Mutating a minibinder against a NifU N-terminal domain protein

The target is a NIF system FeS cluster assembly NifU N-terminal domain-containing protein from Actinomycetota, or one domain of it: MRLEQMYQEVILDHYKNPQHKGLRDPFDSEVHHVNPSCGDELTLRVRLSADGETVEDVSYEAVGCSISQASTSVMAEEIVGRPVAEAMVKLQEFEKMIVSRGQEEGDEDIIGDGVAFSGVAKYPARVKCALLGWKAFQAATAEALEEK

The starting design is a 70-residue minibinder: DKEAALIVRAQKRRLERLRARLKRKGKTGGEELIRKAKEFLAKKNRGSLSSEEDDKLDAIIEEIKKIADQ

Predicted structure:
Amino acid sequence: MRLEQMYQEVILDHYKNPQHKGLRDPFDSEVHHVNPSCGDELTLRVRLSADGETVEDVSYEAVGCSISQASTSVMAEEIVGRPVAEAMVKLQEFEKMIVSRGQEEGDEDIIGDGVAFSGVAKYPARVKCALLGWKAFQAATAEALEEK
Amino acid sequence: DKEAALIVRAQKRRLERLRARLKRKGKTGGEELIRKAKEFLAKKNRGSLSSEEDDKLDAIIEEIKKIADQ
Repeated sequence: MRLEQMYQEVILDHYKNPQHKGLRDPFDSEVHHVNPSCGDELTLRVRLSADGETVEDVSYEAVGCSISQASTSVMAEEIVGRPVAEAMVKLQEFEKMIVSRGQEEGDEDIIGDGVAFSGVAKYPARVKCALLGWKAFQAATAEALEEK
Repeated sequence: DKEAALIVRAQKRRLERLRARLKRKGKTGGEELIRKAKEFLAKKNRGSLSSEEDDKLDAIIEEIKKIADQ
């Protein structure tokens, strides 16, 4: 199996079997993000530890294209249970790859299955689709930290 | 080979998602298949997996997926 085929299967698996999907209580912050060019809509919740240092849960409901839904699933899988500082490093690495117009492959050690989206970065119309969940997580986490 | 290592690591993450799905659904009968798949993936990571063994690995992963999807 070639790497490109494996990446397509990773995206399909996350789309068909999303990780951490479904809105859950309790939560610290909830945000609503849309990407009208893809018809994407996302409601995302974050629960942090009491000291605000660990992402205890990410939950969400989503409609839209396969790219936005699969990317949100990958993000949740990478982030849940991790320190907030580590989650932000993962977000920075994923965004760097996605906005590179295909010039950055991404660091698999940092973003895991997120590297499967390196080919999506070549399509400017799909960049916002791929970032929707990650940006929603960033916004929700910032809001949650402000309330602590 | 860098590409081969990336494929092995992606297959390991896929296998862990399958394991979690089996557990969440209360499915039995997949535990031994998962152990065998992990053994083959370890051999593949070392570069010692034969072509025949790689075909068996693919078949095992598909069988686990079928159990998880029932």

The binder's first helix lies across a mostly helical site. Target Leu3 and Met6 offer a hydrophobic surface, while target Glu9, Asp13, Glu77, Glu108 and Asp113 form an acidic one facing a row of binder arginines. All structures and outcomes here are computed predictions, and none has been measured. Each step mutates the baseline, meaning the best binder so far, and its mutations are discarded unless they yield a new baseline.

1. Glutamate 3 goes to lysine and arginine 13 to methionine. Glu3 hydrogen-bonds to the backbone of target Leu3, and Arg13 forms salt bridges with target Glu108 and Asp113. Predicted affinity falls sharply. The pose shifts, Lys3 finds no lasting partner, and Met13 settles against target Tyr7, Val10, Asp113, Val115 and Ala116. This packing apparently cannot replace the lost polar bonds, though either mutation could be responsible.

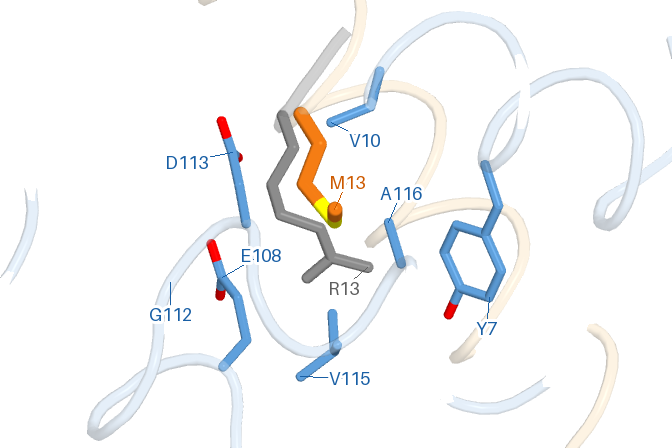
Arginine 13 to methionine near target Tyr7, Glu108 and Asp113, with the old binder overlaid on the new pose, the old side chain gray, the new one orange and target residues blue. Here and below, any dashes link polar atoms that lie close in one sampled model; the text follows the consensus of the predictions, so the two can differ.

2. Glutamate 3, on target Leu3, goes to aspartate, and asparagine 45, which has no stable target contact, to alanine. The pair is predicted to strengthen binding and becomes the baseline. Asp3 still rests on Leu3 but lacks the backbone hydrogen bond, and Ala45 makes no lasting contact, so the interface offers no clear explanation.

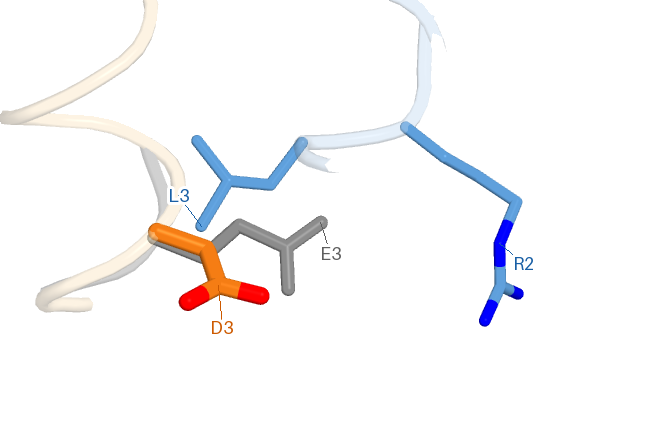
Glutamate 3 to aspartate, beside target Arg2 and Leu3.

3. Arginine 13, which bridges target Glu108 and Asp113 and lies against Gly112, goes to asparagine. This is expected to be a much weaker binder. Asn13 manages only a hydrogen bond to Asp113, suggesting that this acidic patch needs arginine's charge, its reach, or both.

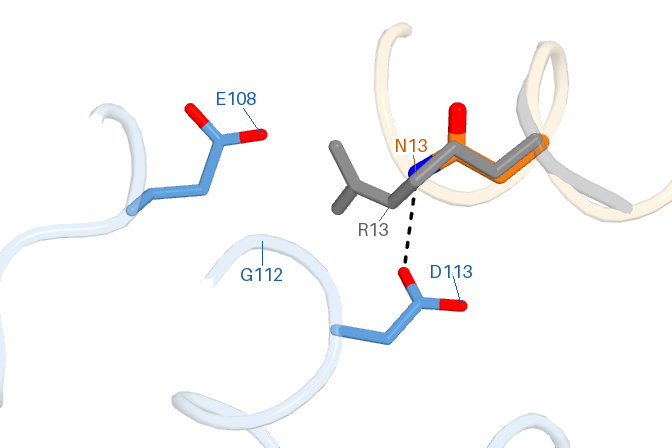
Arginine 13 to asparagine, with target Glu108, Gly112 and Asp113.

4. Isoleucine 7, seated on target Leu3 and Met6, goes to leucine. The mutation is expected to hurt. Leu7 touches the same residues, while binder Arg21 trades a hydrogen bond to target Asn17 for a salt bridge to target Asp13. Isoleucine's branching may fit better, but the contacts do not settle it.

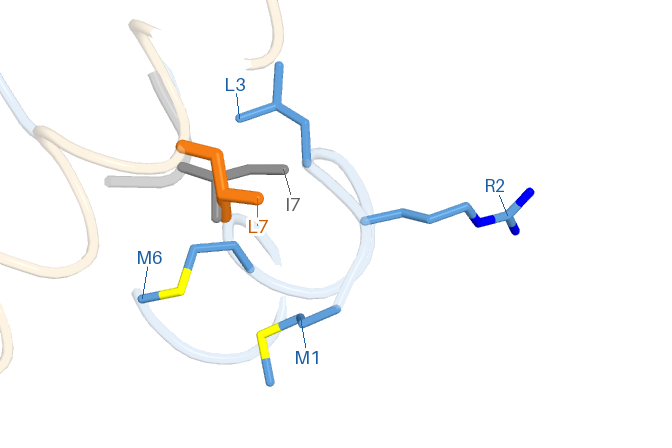
Isoleucine 7 to leucine, near target Leu3 and Met6.

5. Alanine 5 goes to arginine, leucine 6 to isoleucine and arginine 9 to lysine. Ala5 has no regular partner, Leu6 touches target Leu3 and Glu108, and Arg9 pairs with that glutamate. Predicted affinity rises, and all three mutations carry forward. Arg5 stays free, Ile6 keeps the same neighbours, and Lys9 bridges both Glu108 and target Asp109. Binder Asp54 also gains a hydrogen bond to the backbone of target Met1. The added polar contacts may contribute, but no single mutation can take the credit.

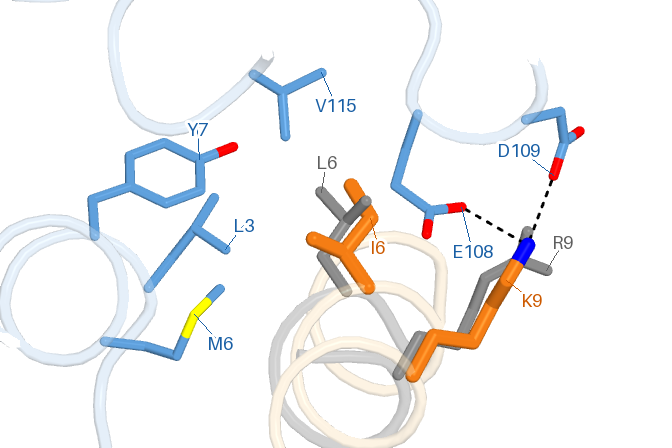
Leucine 6 to isoleucine and arginine 9 to lysine, with target Leu3, Glu108 and Asp109.

6. Aspartate 3, on target Leu3, goes to glutamate, and arginine 17 to methionine. Arg17 forms salt bridges with target Asp13, Glu77 and Asp113 and a hydrogen bond with target His14. The variant is predicted to bind far more weakly. Glu3 stays on Leu3, whereas Met17 merely leans on Glu77. Methionine is long but uncharged, so loss of the polar network is the likely cause.

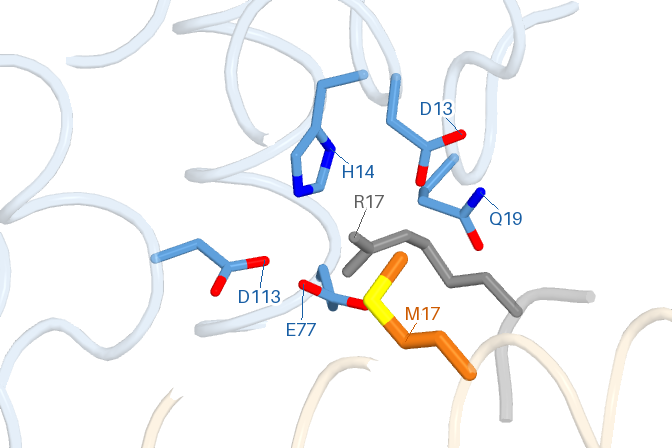
Arginine 17 to methionine, among target Asp13, His14, Glu77 and Asp113.

7. Aspartate 3, against target Leu3, goes to glutamate on its own. Predicted affinity is essentially unchanged. Glu3 keeps that contact, and either acid seems acceptable. This points to Met17 as the problem in step 6 and cautions against crediting Asp3 for step 2.

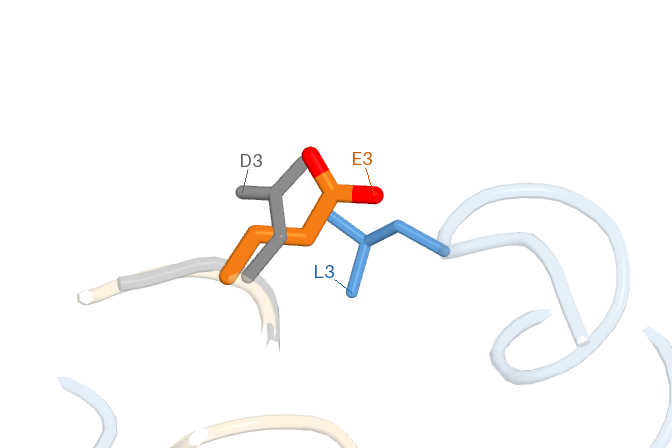
Aspartate 3 to glutamate, beside target Leu3.

8. Isoleucine 6 goes to serine, arginine 17 to lysine and aspartate 54 to proline. Ile6 touches target Leu3 and Glu108, Arg17 holds its acidic cluster, and Asp54 bonds to target Met1. Together the mutations are predicted to weaken binding greatly. No reliable pose emerges, so new contacts cannot be read. Serine offers less hydrophobic surface, lysine has fewer hydrogen-bond donors, and proline may disturb the third helix; any of these could matter.

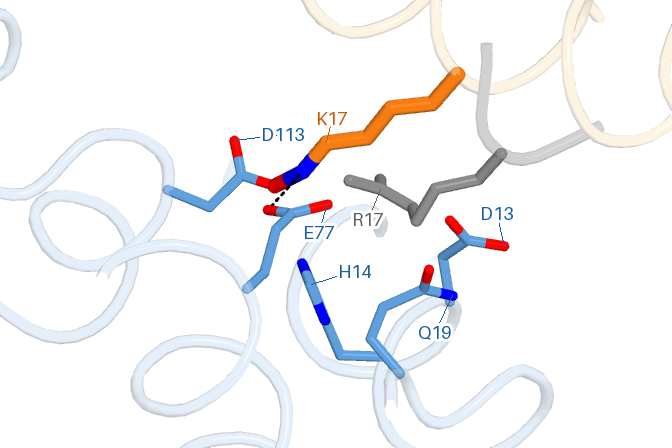
Arginine 17 to lysine, with target Asp13, His14, Glu77 and Asp113.

9. Arginine 13, paired with target Glu108 and Asp113, goes to histidine. Predicted affinity falls. His13 touches Asp113 and hydrogen-bonds to it, but both salt bridges disappear. Like asparagine, the shorter, mostly neutral histidine seems a poor substitute for a long cation.

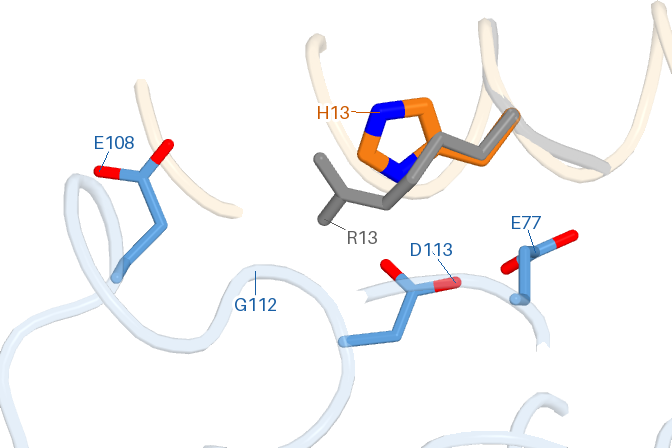
Arginine 13 to histidine, near target Glu108, Gly112 and Asp113.

10. Arginine 13 goes to lysine and arginine 17 to proline. The two arginines share target Asp113, and each reaches other acids nearby. This is expected to hurt badly, and the binder cannot be placed with confidence. Proline removes a charge and probably distorts the contact helix, so the result says little about Lys13 alone.

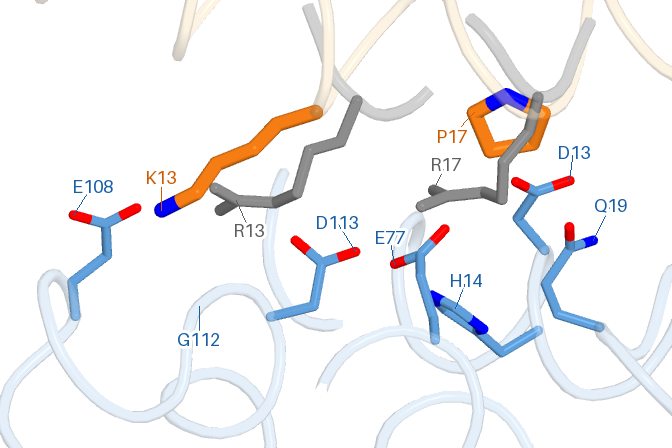
Arginine 13 to lysine and arginine 17 to proline, overlaid on the earlier pose near target Asp13, Glu77, Glu108 and Asp113.

11. Lysine 9, bridging target Glu108 and Asp109, goes back to arginine. Predicted binding stays about level. Arg9 makes the same bridges, so either cation appears to serve, and the gain in step 5 may owe more to position 5 or 6.

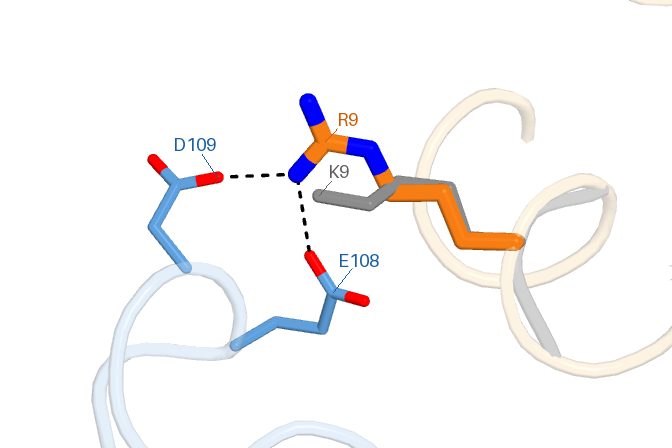
Lysine 9 to arginine, with target Glu108 and Asp109.

12. Alanine 10, which touches only target Met6, goes to leucine. The variant is predicted to bind more tightly and becomes the baseline. Leu10 reaches target Tyr7, Val10 and Asp113 as well as Met6, and binder Arg14 gains a salt bridge to target Asp13. Leucine probably fills a largely hydrophobic hollow that alanine leaves open.

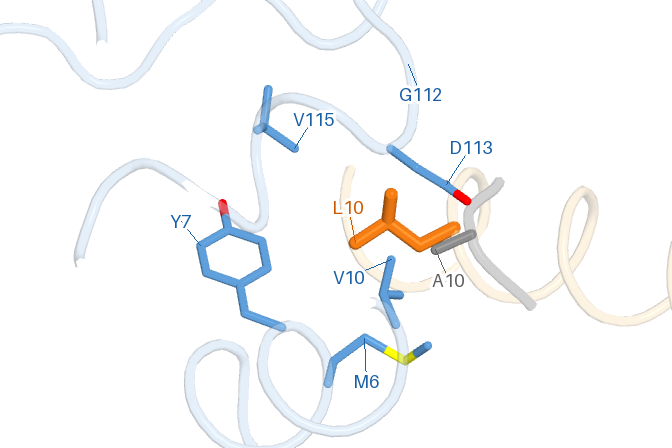
Alanine 10 to leucine, among target Met6, Tyr7, Val10 and Asp113.

13. Isoleucine 6 goes to arginine, arginine 13 to glutamine and arginine 17 to proline. In this baseline Ile6 rests on target Leu3, Arg13 bridges target Glu78 and Asp113, and Arg17 retains its network. Predicted affinity drops steeply, with no trustworthy pose to inspect. Losing both central arginines while putting proline in the helix is a plausible cause, though Arg6 may add to it.

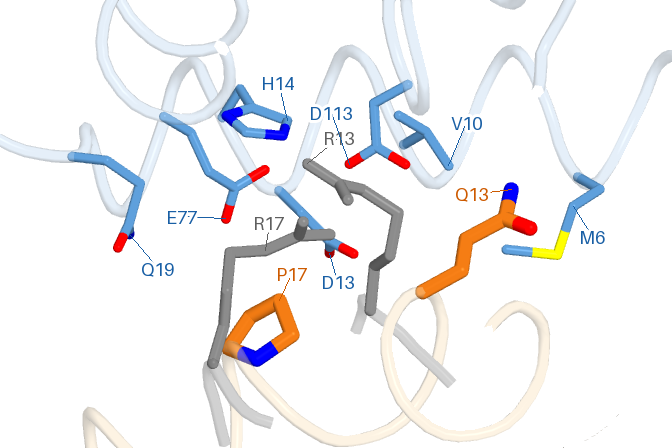
Arginine 17 to proline and arginine 13 to glutamine, overlaid on the earlier pose near target Asp13, Glu77 and Asp113.

14. Aspartate 1, which has no persistent target contact, goes to serine, and aspartate 3, on target Leu3, to glutamate. The pair is expected to make little difference. Ser1 stays free and Glu3 recovers the hydrogen bond to the Leu3 backbone, which suggests that this bond adds little.

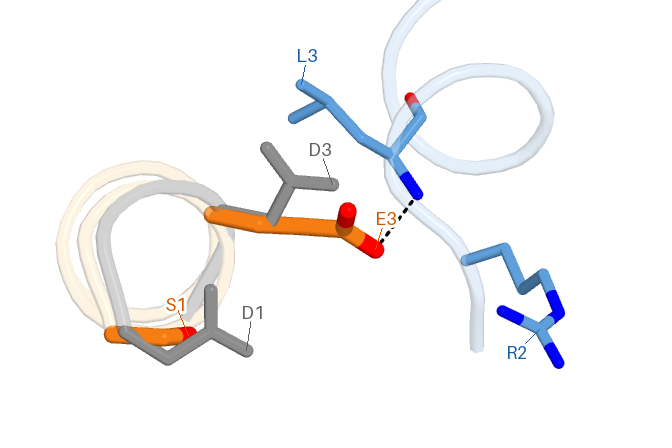
Aspartate 3 to glutamate and aspartate 1 to serine, with target Arg2 and Leu3.

15. Aspartate 3 goes to glutamate and arginine 14 to leucine. Asp3 touches target Leu3, and Arg14 bridges target Glu9 and Asp13. Predicted affinity holds roughly steady. Glu3 remains on Leu3, and Leu14 lies against Asp13, which now pairs with binder Arg21. That bridge may compensate, or those of Arg14 may simply matter little.

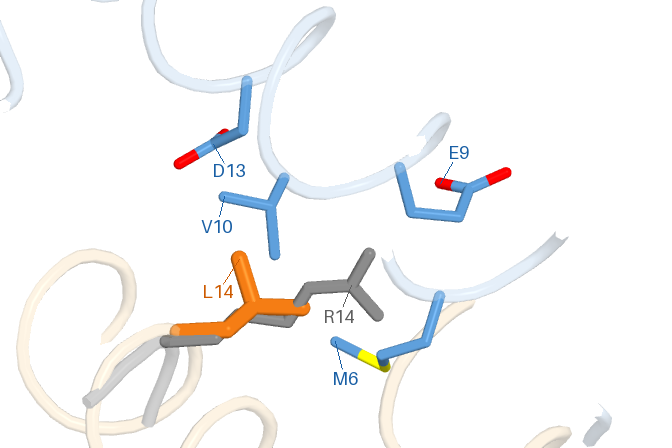
Arginine 14 to leucine, near target Met6, Glu9, Val10 and Asp13.

16. Alanine 4 goes to threonine, glutamate 32 to alanine and lysine 65 to glutamine. Only Lys65 has a steady partner, target Glu9. The variant is expected to bind about as well as the baseline. Thr4 and Ala32 stay unengaged, and Gln65 just grazes target Asp13 and Asn17, so the salt bridge from the third helix looks dispensable.

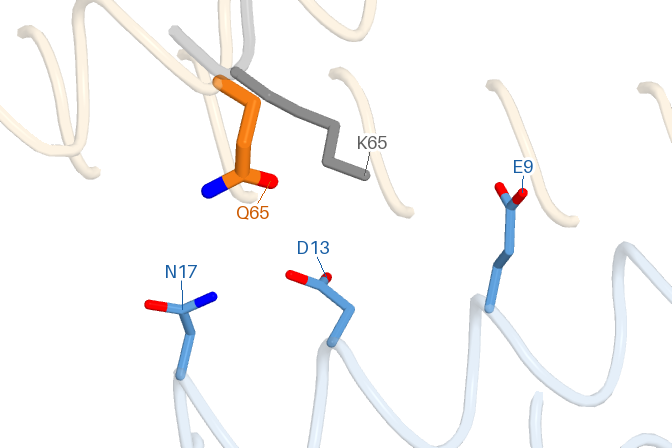
Lysine 65 to glutamine, with target Glu9, Asp13 and Asn17.

The best design is the baseline from step 12, carrying Asp3, Arg5, Ile6, Lys9, Leu10 and Ala45. Its interface is confidently modelled, and it is expected to be a far stronger binder than the start.

Its sequence is: DKDARIIVKLQKRRLERLRARLKRKGKTGGEELIRKAKEFLAKKARGSLSSEEDDKLDAIIEEIKKIADQ

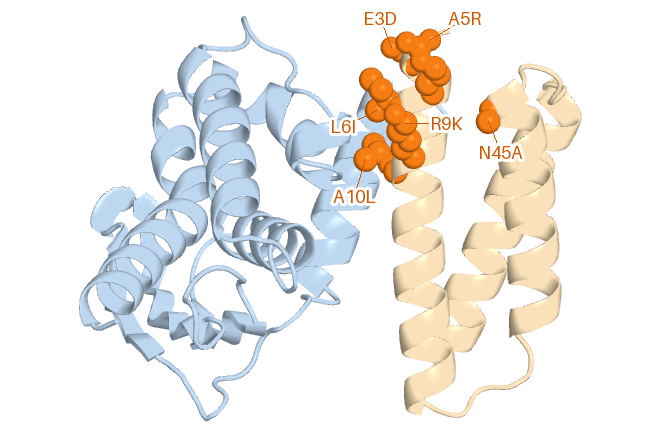
The final complex, with the target pale blue, the binder pale orange and side chains that differ from the start as orange spheres.

The predictions favor a binder whose first helix serves both the acidic and the hydrophobic parts of the site. Binder Arg13 and Arg17 appear to carry the polar side, converging on target Asp113 and reaching the acids around it. On the hydrophobic side, leucine is preferred to alanine at binder position 10, against target Met6, Tyr7 and Val10. Isoleucine is preferred to leucine at position 7, with binder Ile6 alongside on target Leu3. Position 9 accepts lysine or arginine, position 3 accepts either acid, and the salt bridges from positions 14 and 65 each seem optional. The changes to avoid, by these predictions, are shorter or uncharged side chains at positions 13 and 17 and, probably, proline in the helices that meet the target.